The starting design is a 124-residue nanobody (VHH) directed at an antibiotic biosynthesis monooxygenase from Bacteroidota. It sits with CDR1 and CDR2 against a helical stretch of the target, while CDR3 reaches from that stretch across to the neighbouring strands. Nothing here rests on a binding measurement: every structure and outcome is predicted.

Target sequence: MHIYITAIIKSKPVHQEEVYSVLQNMVRETRKEQACLLYDLHQDLKDKNQFIFYEIWENEEGLYLHNQQNYIKEFGYIVSEKLQETPQIYLTRKMPYN

Starting design: EVQLVESGGGVVQPGGSLRLSCAASGFTFKYYDMEWVRQAPGKGPEWVSSIGPDGGTKLYADSVKGRFTISRDNSKNTLYLQMNSLRPEDTALYYCARGIPSLFFLQPGLFDYSSQGTLVTVSS

In silico complex, binder last:
């Protein structure tokens, strides 16, 4: 069963450009991973410090291996100093509909 | 089905020790962050400690640093909390919780399943 993730990241205004650069690198590298089915970065239209990831992962193993990558650890190092808050992360399932 | 079953609670005198265990089943334990949470009578839940999937990254609430040790044994799908130097204010229902699949950092209080809990009472 695929794993659907929404992640909300709020940069501090003074660090917005650096955070965006780190997130762009994460997109480039993550899309090379075999288990990554979708990895899209969006920016809020009103708050340019707010970034949203939409992700689809093949399985738990793929997501685990992703979270061990150096480019993900590099993001982890800037969380406390350059984000307004810890990222909000939602693991979800796709609800059935017509 | 995800199941978390804890044990090891009981009554202990101040300064004493207890070791809690949490047996996990129904999911690939080694891929998940794990947490201990407690709830004192009449209070809301309080995050106690978190541990990453390989046991290398550990976080503790300030109230328990230096006294509690979180650990895990992935070969036995078991999470542990060693509680030393217990105080009356540590009296609470303790339960384990499954975090989301491991992240580059631990997020205290971010979990999707929890156990029913085991009572720890610290009193003379």
């Amino acid at each position: 069963m695929h794993i659907y993730i929404t992640a909300i990241i709020k940069s501090k205004p003074v660090h917005q450009e650096e955070v965006y650069s780190v997130l762009q690198n994460m997109v480039r590298e993550t899309r090379k991973e075999q288990a990554c089915l979708l990895y899209d970065l969006h920016q809020d239209l009103k708050d340019k410090n707010q970034f949203i990831f939409y992700e689809i992962w093949e399985n738990e193993e793929g997501l685990y291996l992703h979270n061990q990558q150096n480019y993900i650890k590099e993001f982890g190092y800037i969380v406390s100093e350059k984000l307004q808050e810890t990222p909000q992360i939602y693991l979800t399932r796709k609800m059935p509909y017509n | 089905e995800v199941q978390l079953v804890e044990s090891g609670g009981g009554v202990v005198q101040p300064g004493g020790s207890l070791r809690l265990s949490c047996a996990a089943s129904g999911f690939t334990f080694k891929y998940y962050d794990m947490e201990w949470v407690r709830q004192a009578p009449g209070k809301g839940p309080e995050w106690v400690s978190s541990i990453g999937p390989d046991g290398g990254t550990k976080l503790y609430a300030d109230s328990v640093k230096g006294r509690f040790t979180i650990s895990r044994d992935n070969s036995k799908n078991t999470l542990y909390l060693q509680m030393n130097s217990l105080r009356p204010e540590d009296t609470a229902l303790y339960y384990c919780a499954r975090g989301i699949p491991s992240l580059f950092f631990l997020q205290p209080g971010l979990f999707d399943y929890s156990s029913q809990g085991t009572l720890v009472t610290v009193s003379s």

Residues are numbered sequentially along each chain, not by an antibody scheme. In the binder's CDR1, T28 and Y32 hydrogen-bond to target E60, and Y31 lies against target E60, E61 and Y64. P53 in CDR2 also meets target Y64. In CDR3, I100 contacts target I89, P101 rests on target L63 and L91, and S102 makes a backbone hydrogen bond to target N67. Further along, F104 touches target F75 and G76, and Q107 touches target T86.

As long as Y32→R and Q107→N are both included, the binder is predicted to underperform the starting design, which remains the template, the best design so far and the base for each edit. The arginine replaces a tyrosine bonded to target E60, and the asparagine shortens the side chain that reaches target T86. The variant cannot be placed reliably, so a salt bridge to E60 cannot be assumed.

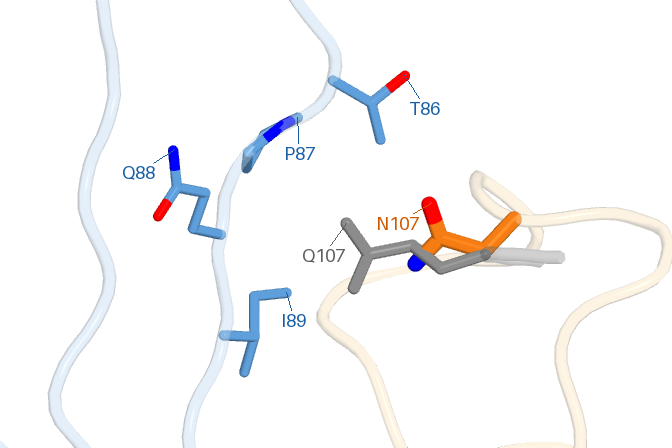
Binder edit Q107→N near target T86, P87 and I89, with the old side chain gray, the new one orange and target residues blue. Here and below, any dashes link polar atoms that lie close in one sampled model; the text counts only contacts that most of the models share.

Against the target, the P53→F variant is predicted to perform on par with the template. The phenylalanine keeps the contact with target Y64 and extends to Q68, while binder F105 picks up target I89. However, binder T28 loses its hydrogen bond to target E60, and binder I100 leaves I89. Gains and losses may cancel, and the edit is not kept.

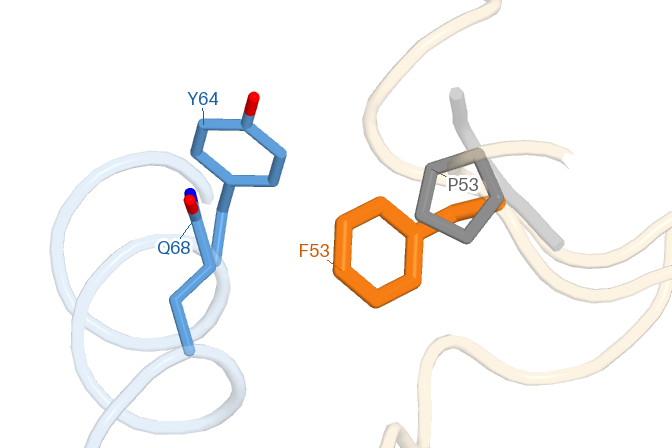
Binder edit P53→F beside target Y64 and Q68.

With Y31→I and F104→H, predicted binding weakens. One edit removes the aromatic ring lying along the target helix, and the other puts a more polar ring where phenylalanine meets target F75. Either could cost nonpolar contact, but there is no dependable pose to tell them apart.

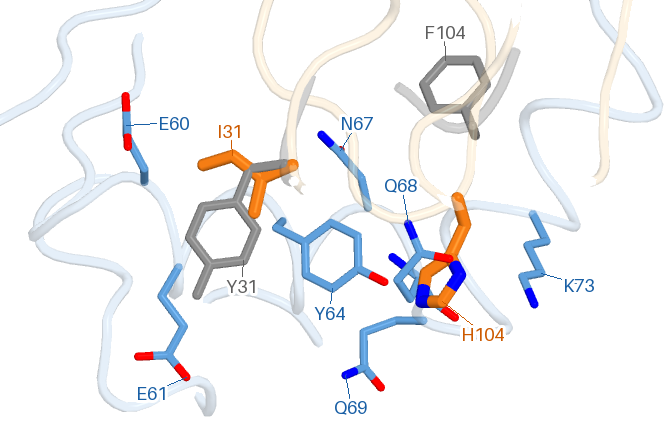
Binder edits Y31→I and F104→H, overlaid on the template's pose, with target E60, E61, Y64 and N67.

As long as it carries Y31→H, the binder is expected to fall short of the template. The contacts with target E60, E61 and Y64 give way to an uncertain placement. Since this edit stands alone, it suggests that a smaller, more polar ring cannot stand in for tyrosine's broad face on this helix.

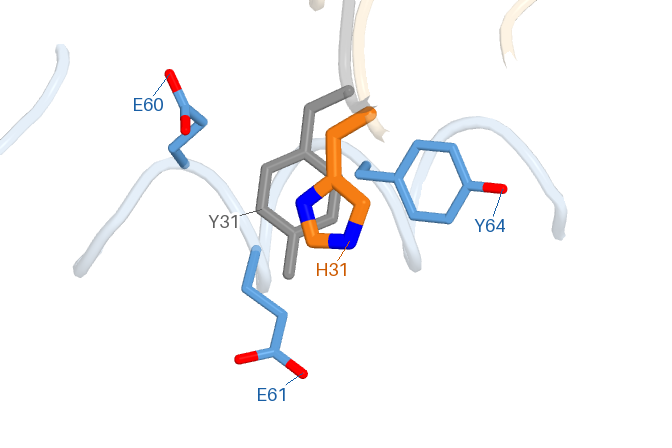
Binder edit Y31→H beside target E60, E61 and Y64.

The design with P101→L and F105→G performs better against the target than the template in the prediction. Leucine keeps the contact with target L63 and trades L91 for E60, while binder position 105 has no stable contact before or after. Binder I100 lets go of target I89, and binder F104 of target G76, so the contacts alone do not explain the gain. Removing a proline and adding a glycine may let CDR3 settle more comfortably, though neither edit can be credited alone. Both are carried forward in the new template.

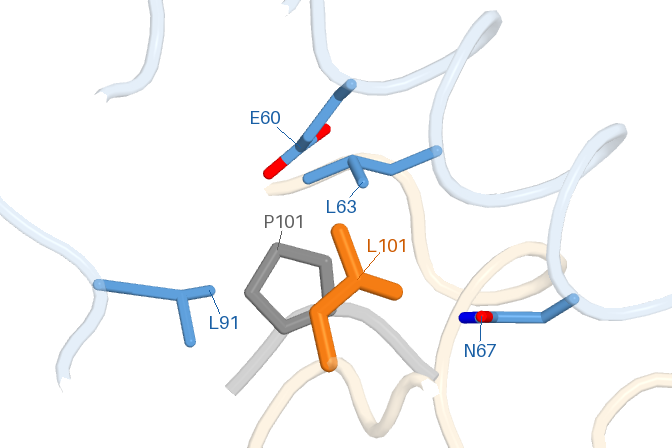
Binder edit P101→L among target E60, L63, N67 and L91.

With L101→W and L103→I, modelled binding weakens. Tryptophan leaves target E60 and spreads over I5, L63, N67, I89 and L91. Binder residue 103 moves from target I5 to N67 and I89, taking over the backbone hydrogen bond to N67 from binder S102. The wider footprint brings no benefit, perhaps because the loop must rearrange to hold it.

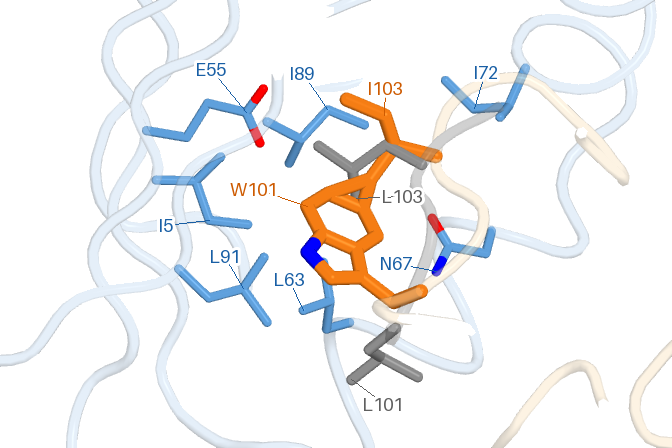
Binder edits L101→W and L103→I among target I5, L63, N67, I89 and L91.

As long as L101→T and S102→Q are present together, the binder is predicted to trail the template. Threonine touches target I89 instead of E60 and L63. Glutamine still meets target N67, but the backbone hydrogen bond passes to binder L103. Losing leucine's hold on the helix is a plausible cost, although the edits are not separated.

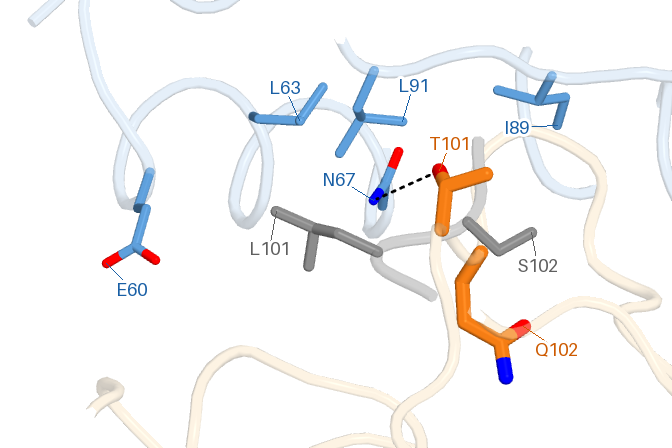
Binder edits L101→T and S102→Q with target E60, L63, N67 and I89.

Against the target, the K30→M variant is computed to perform about as well as the template. Lysine and methionine alike only graze target Y64, so this CDR1 position appears peripheral. The template keeps its lysine.

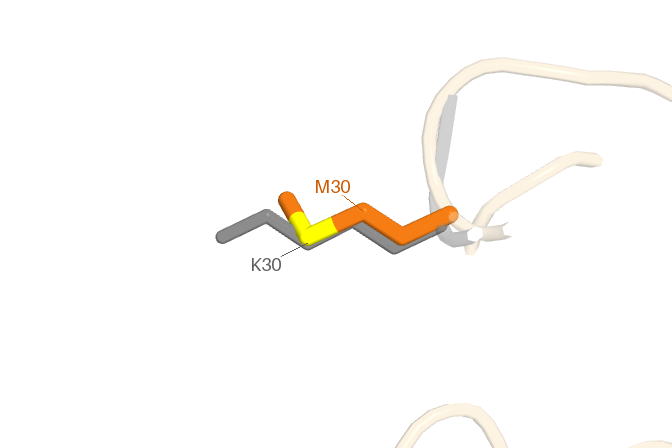
Binder edit K30→M, with no target residue near enough to be drawn.

With Y31→S and L103→Y, predicted binding weakens sharply. Serine is too short to cover target E60, E61 and Y64 as tyrosine does, and the new tyrosine adds bulk where leucine meets target I5. Lost surface and crowding are both possible, but no trustworthy pose emerges to confirm either.

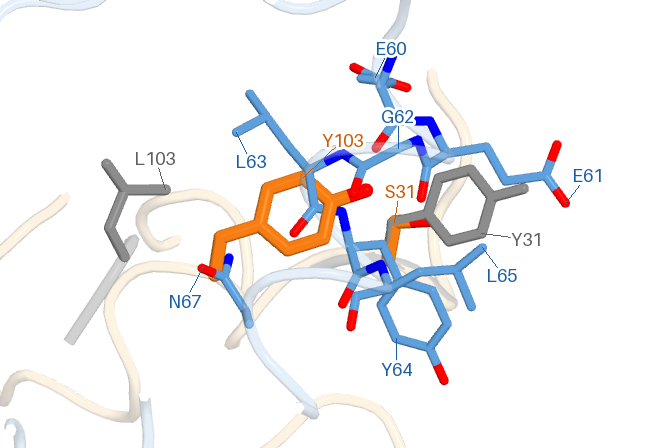
Binder edits Y31→S and L103→Y, overlaid on the template's pose, with target E60, E61, Y64 and N67.

As long as Y32→K and L103→V are included, the binder is expected to underperform the template. Lysine could in principle pair with target E60, but it gives up the ring and hydroxyl that engage that residue. Valine has less reach than the leucine touching target I5. The variant's position is too uncertain to assign new contacts.

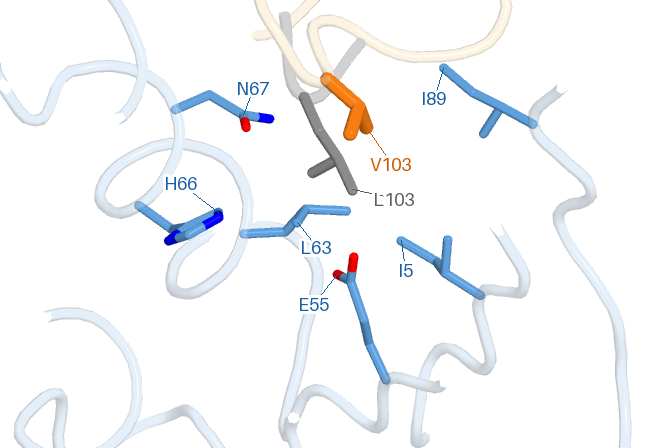
Binder edit L103→V near target I5, E55, H66 and N67.

The variant with Y32→D and L103→H is predicted to perform far worse against the target than the template. Aspartate puts a negative charge where tyrosine bonds to the acidic target E60, and histidine brings polarity to a hydrophobic contact with target I5. Charge repulsion is a reasonable suspicion, though the design has no settled pose in which to check it.

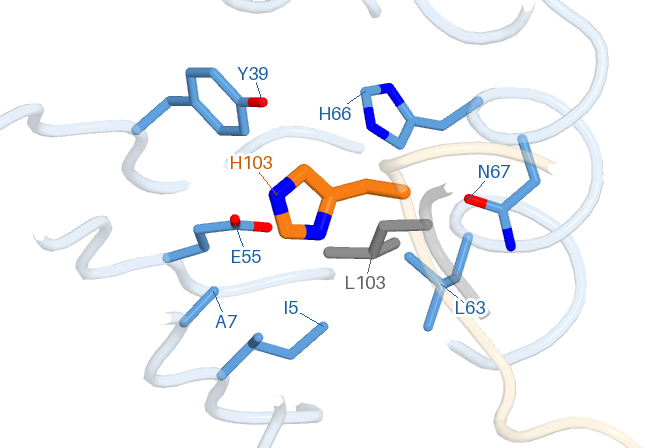
Binder edit L103→H near target I5, Y39, E55 and H66.

With Y31→R and I100→L, computed binding drops steeply. Binder I100 only brushes target L91 in the template, whereas Y31 lies across target E60, E61 and Y64, making the tyrosine the likelier loss. No reliable placement results, despite the apparent match between arginine and those glutamates.

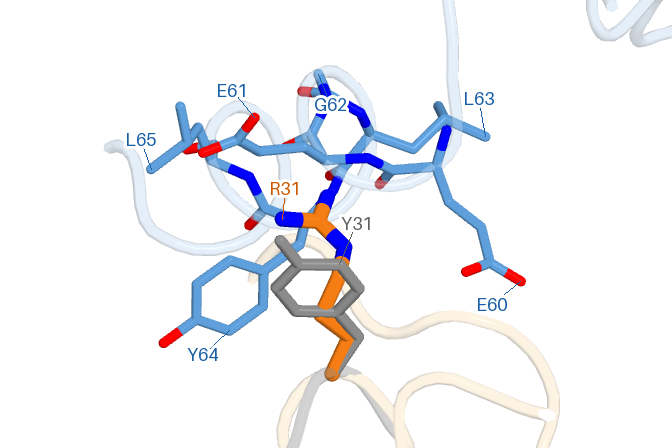
Binder edit Y31→R, overlaid on the template's pose, with target E60, E61 and Y64.

As long as it has L101→H and S102→H, the binder is predicted to lag behind the template. Residue 101 leaves target E60 and L63 for N67, and residue 102 exchanges its backbone bond to N67 for contact with target I89. Binder L103 now bonds to N67, and binder I100 meets target L91. These gains apparently fail to offset what the loop gives up.

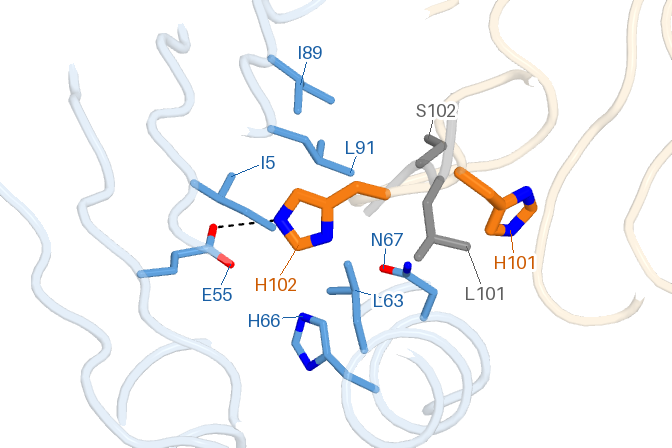
Binder edits L101→H and S102→H among target L63, N67, I89 and L91.

Against the target, the F104→V variant is modelled as level with the template. Valine retains phenylalanine's contacts with target F75, P87 and I89 and adds V79. This nonpolar patch seems to accept an aliphatic side chain as readily as a ring, at least in this template. F104 stays.

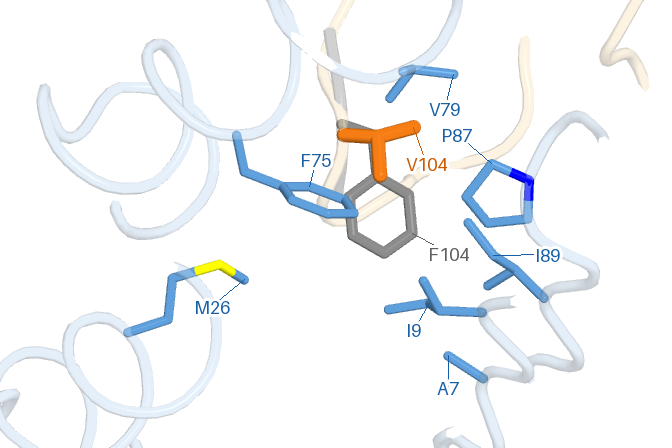
Binder edit F104→V among target F75, V79, P87 and I89.

With Y31→N and F104→Y, predicted binding becomes much weaker. A short amide replaces the ring on the target helix, and a hydroxyl is added to the side chain facing target F75, P87 and I89. Both changes could disturb nonpolar packing, but the new contacts cannot be resolved.

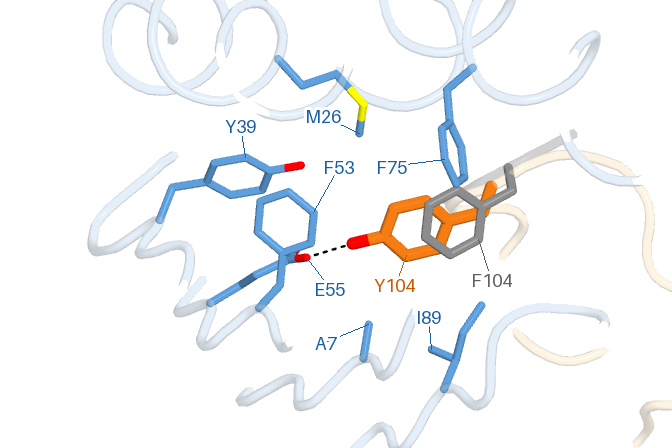
Binder edit F104→Y among target A7, M26, F53, F75 and I89.

As long as Y31→M and L103→I are combined, the binder is expected to rank below the template. Methionine preserves the contacts with target E60, E61 and Y64. Isoleucine leaves target I5 for E55 and makes a backbone hydrogen bond to target H66. Binder I100 gains target I89 and binder F104 gains target A7 and M26, while binder Y32 stops packing against target E60. With so much retained or added, the contacts do not readily explain the decline.

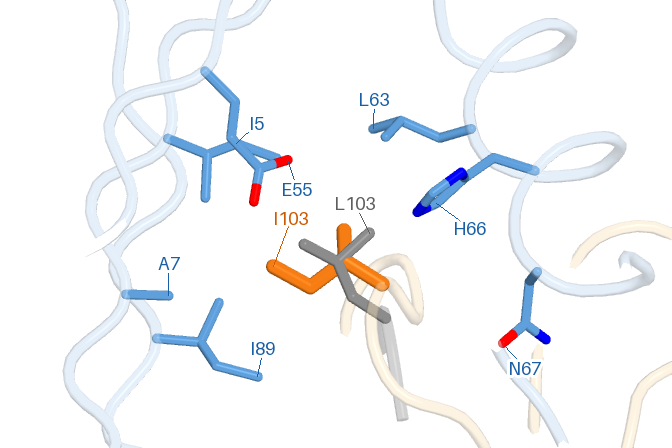
Binder edit L103→I near target I5, E55, H66 and N67.

The design with Y31→R and P53→R is computed to fare far worse against the target than the template. Both original residues lean on target Y64, and both become long, positively charged side chains. They may crowd or repel each other there, although the pose is too doubtful to show it.

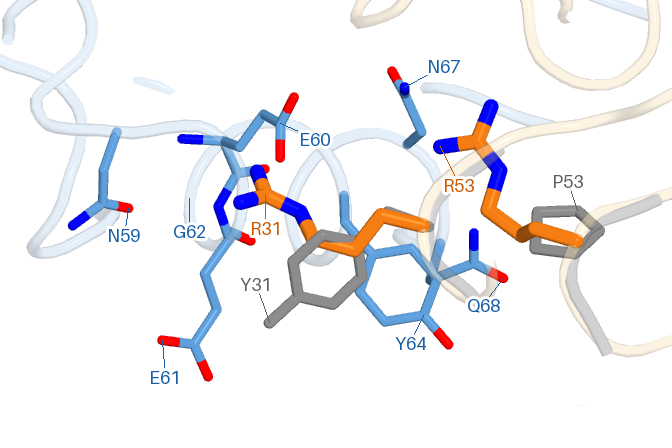
Binder edits Y31→R and P53→R, overlaid on the template's pose, with target E60, E61, Y64 and Q68.

With Y31→N alone, predicted binding weakens greatly. The packing against target E60, E61 and Y64 is replaced by no credible arrangement. This edit is therefore enough for a large loss without F104→Y, which supports the inference that the helix favors a broad aromatic surface over a small polar group.

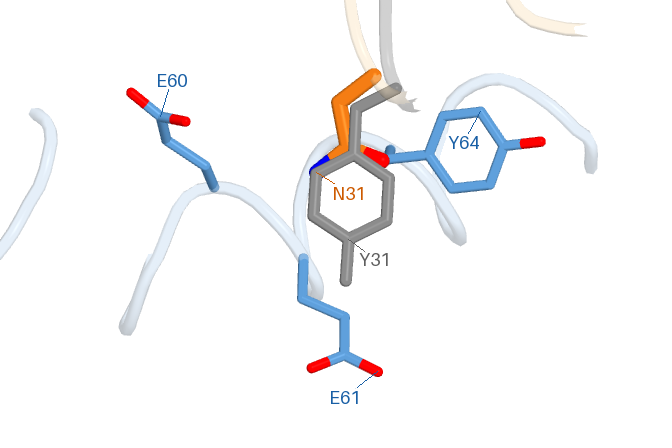
Binder edit Y31→N beside target E60, E61 and Y64.

As long as L103→A is included, the binder is predicted to outbind the template by a wide margin. Alanine gives up target I5 and makes backbone hydrogen bonds to target H66 and N67, while binder S102 releases N67. Binder I100 regains target I89, and binder F104 leaves target P87 and reaches A7 and M26. The small side chain probably lets the backbone approach the helix and seat F104 more deeply. Isoleucine at 103, seen only alongside other edits, bonds to H66 or N67 but never both. The edit is carried forward.

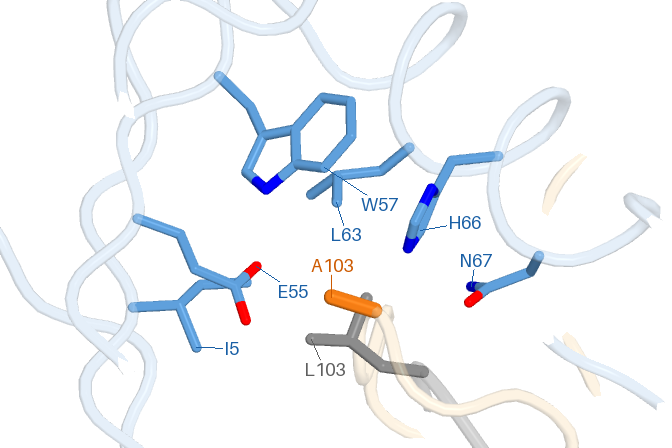
Binder edit L103→A among target I5, E55, W57, H66 and N67.

The best design overall combines P101→L, L103→A and F105→G. Its predicted binding is far better than that of the starting design, and its interface is modelled with moderate confidence.

Final design: EVQLVESGGGVVQPGGSLRLSCAASGFTFKYYDMEWVRQAPGKGPEWVSSIGPDGGTKLYADSVKGRFTISRDNSKNTLYLQMNSLRPEDTALYYCARGILSAFGLQPGLFDYSSQGTLVTVSS

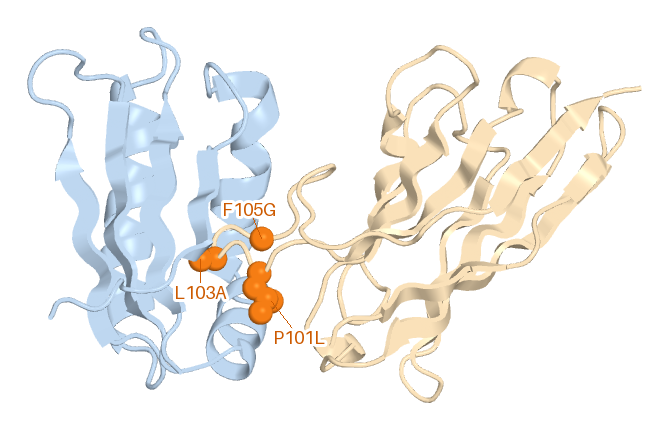
The whole final complex, with the target pale blue, the binder pale orange and the side chains changed by P101→L, L103→A and F105→G as orange spheres.

The predictions favor a binder that holds the target helix with aromatic CDR1 residues. Binder Y31 covers target E60, E61 and Y64, and every design that replaces it ranks lower, including those with histidine or asparagine as the only edit. Binder Y32 both packs against and hydrogen-bonds to target E60. Charged replacements there all rank lower too, though each comes with a second edit. Binder positions 30 and 53 look more forgiving, accepting methionine and phenylalanine respectively.

In CDR3, the predictions favor leucine at 101 against target E60 and L63, alanine at 103, and a hydrophobic side chain at 104, where phenylalanine finally meets target A7, M26, F53, E55, F75 and I89. Binder A103, F104 and G105 all make backbone hydrogen bonds to target N67, with A103 also bonding to H66, while binder I100 and S102 rest on target I89. The computed results argue against trading the tyrosines at 31 and 32 for charges to match the target's glutamates and, on the weaker evidence of paired edits, against bulky or polar side chains at binder positions 101 and 103.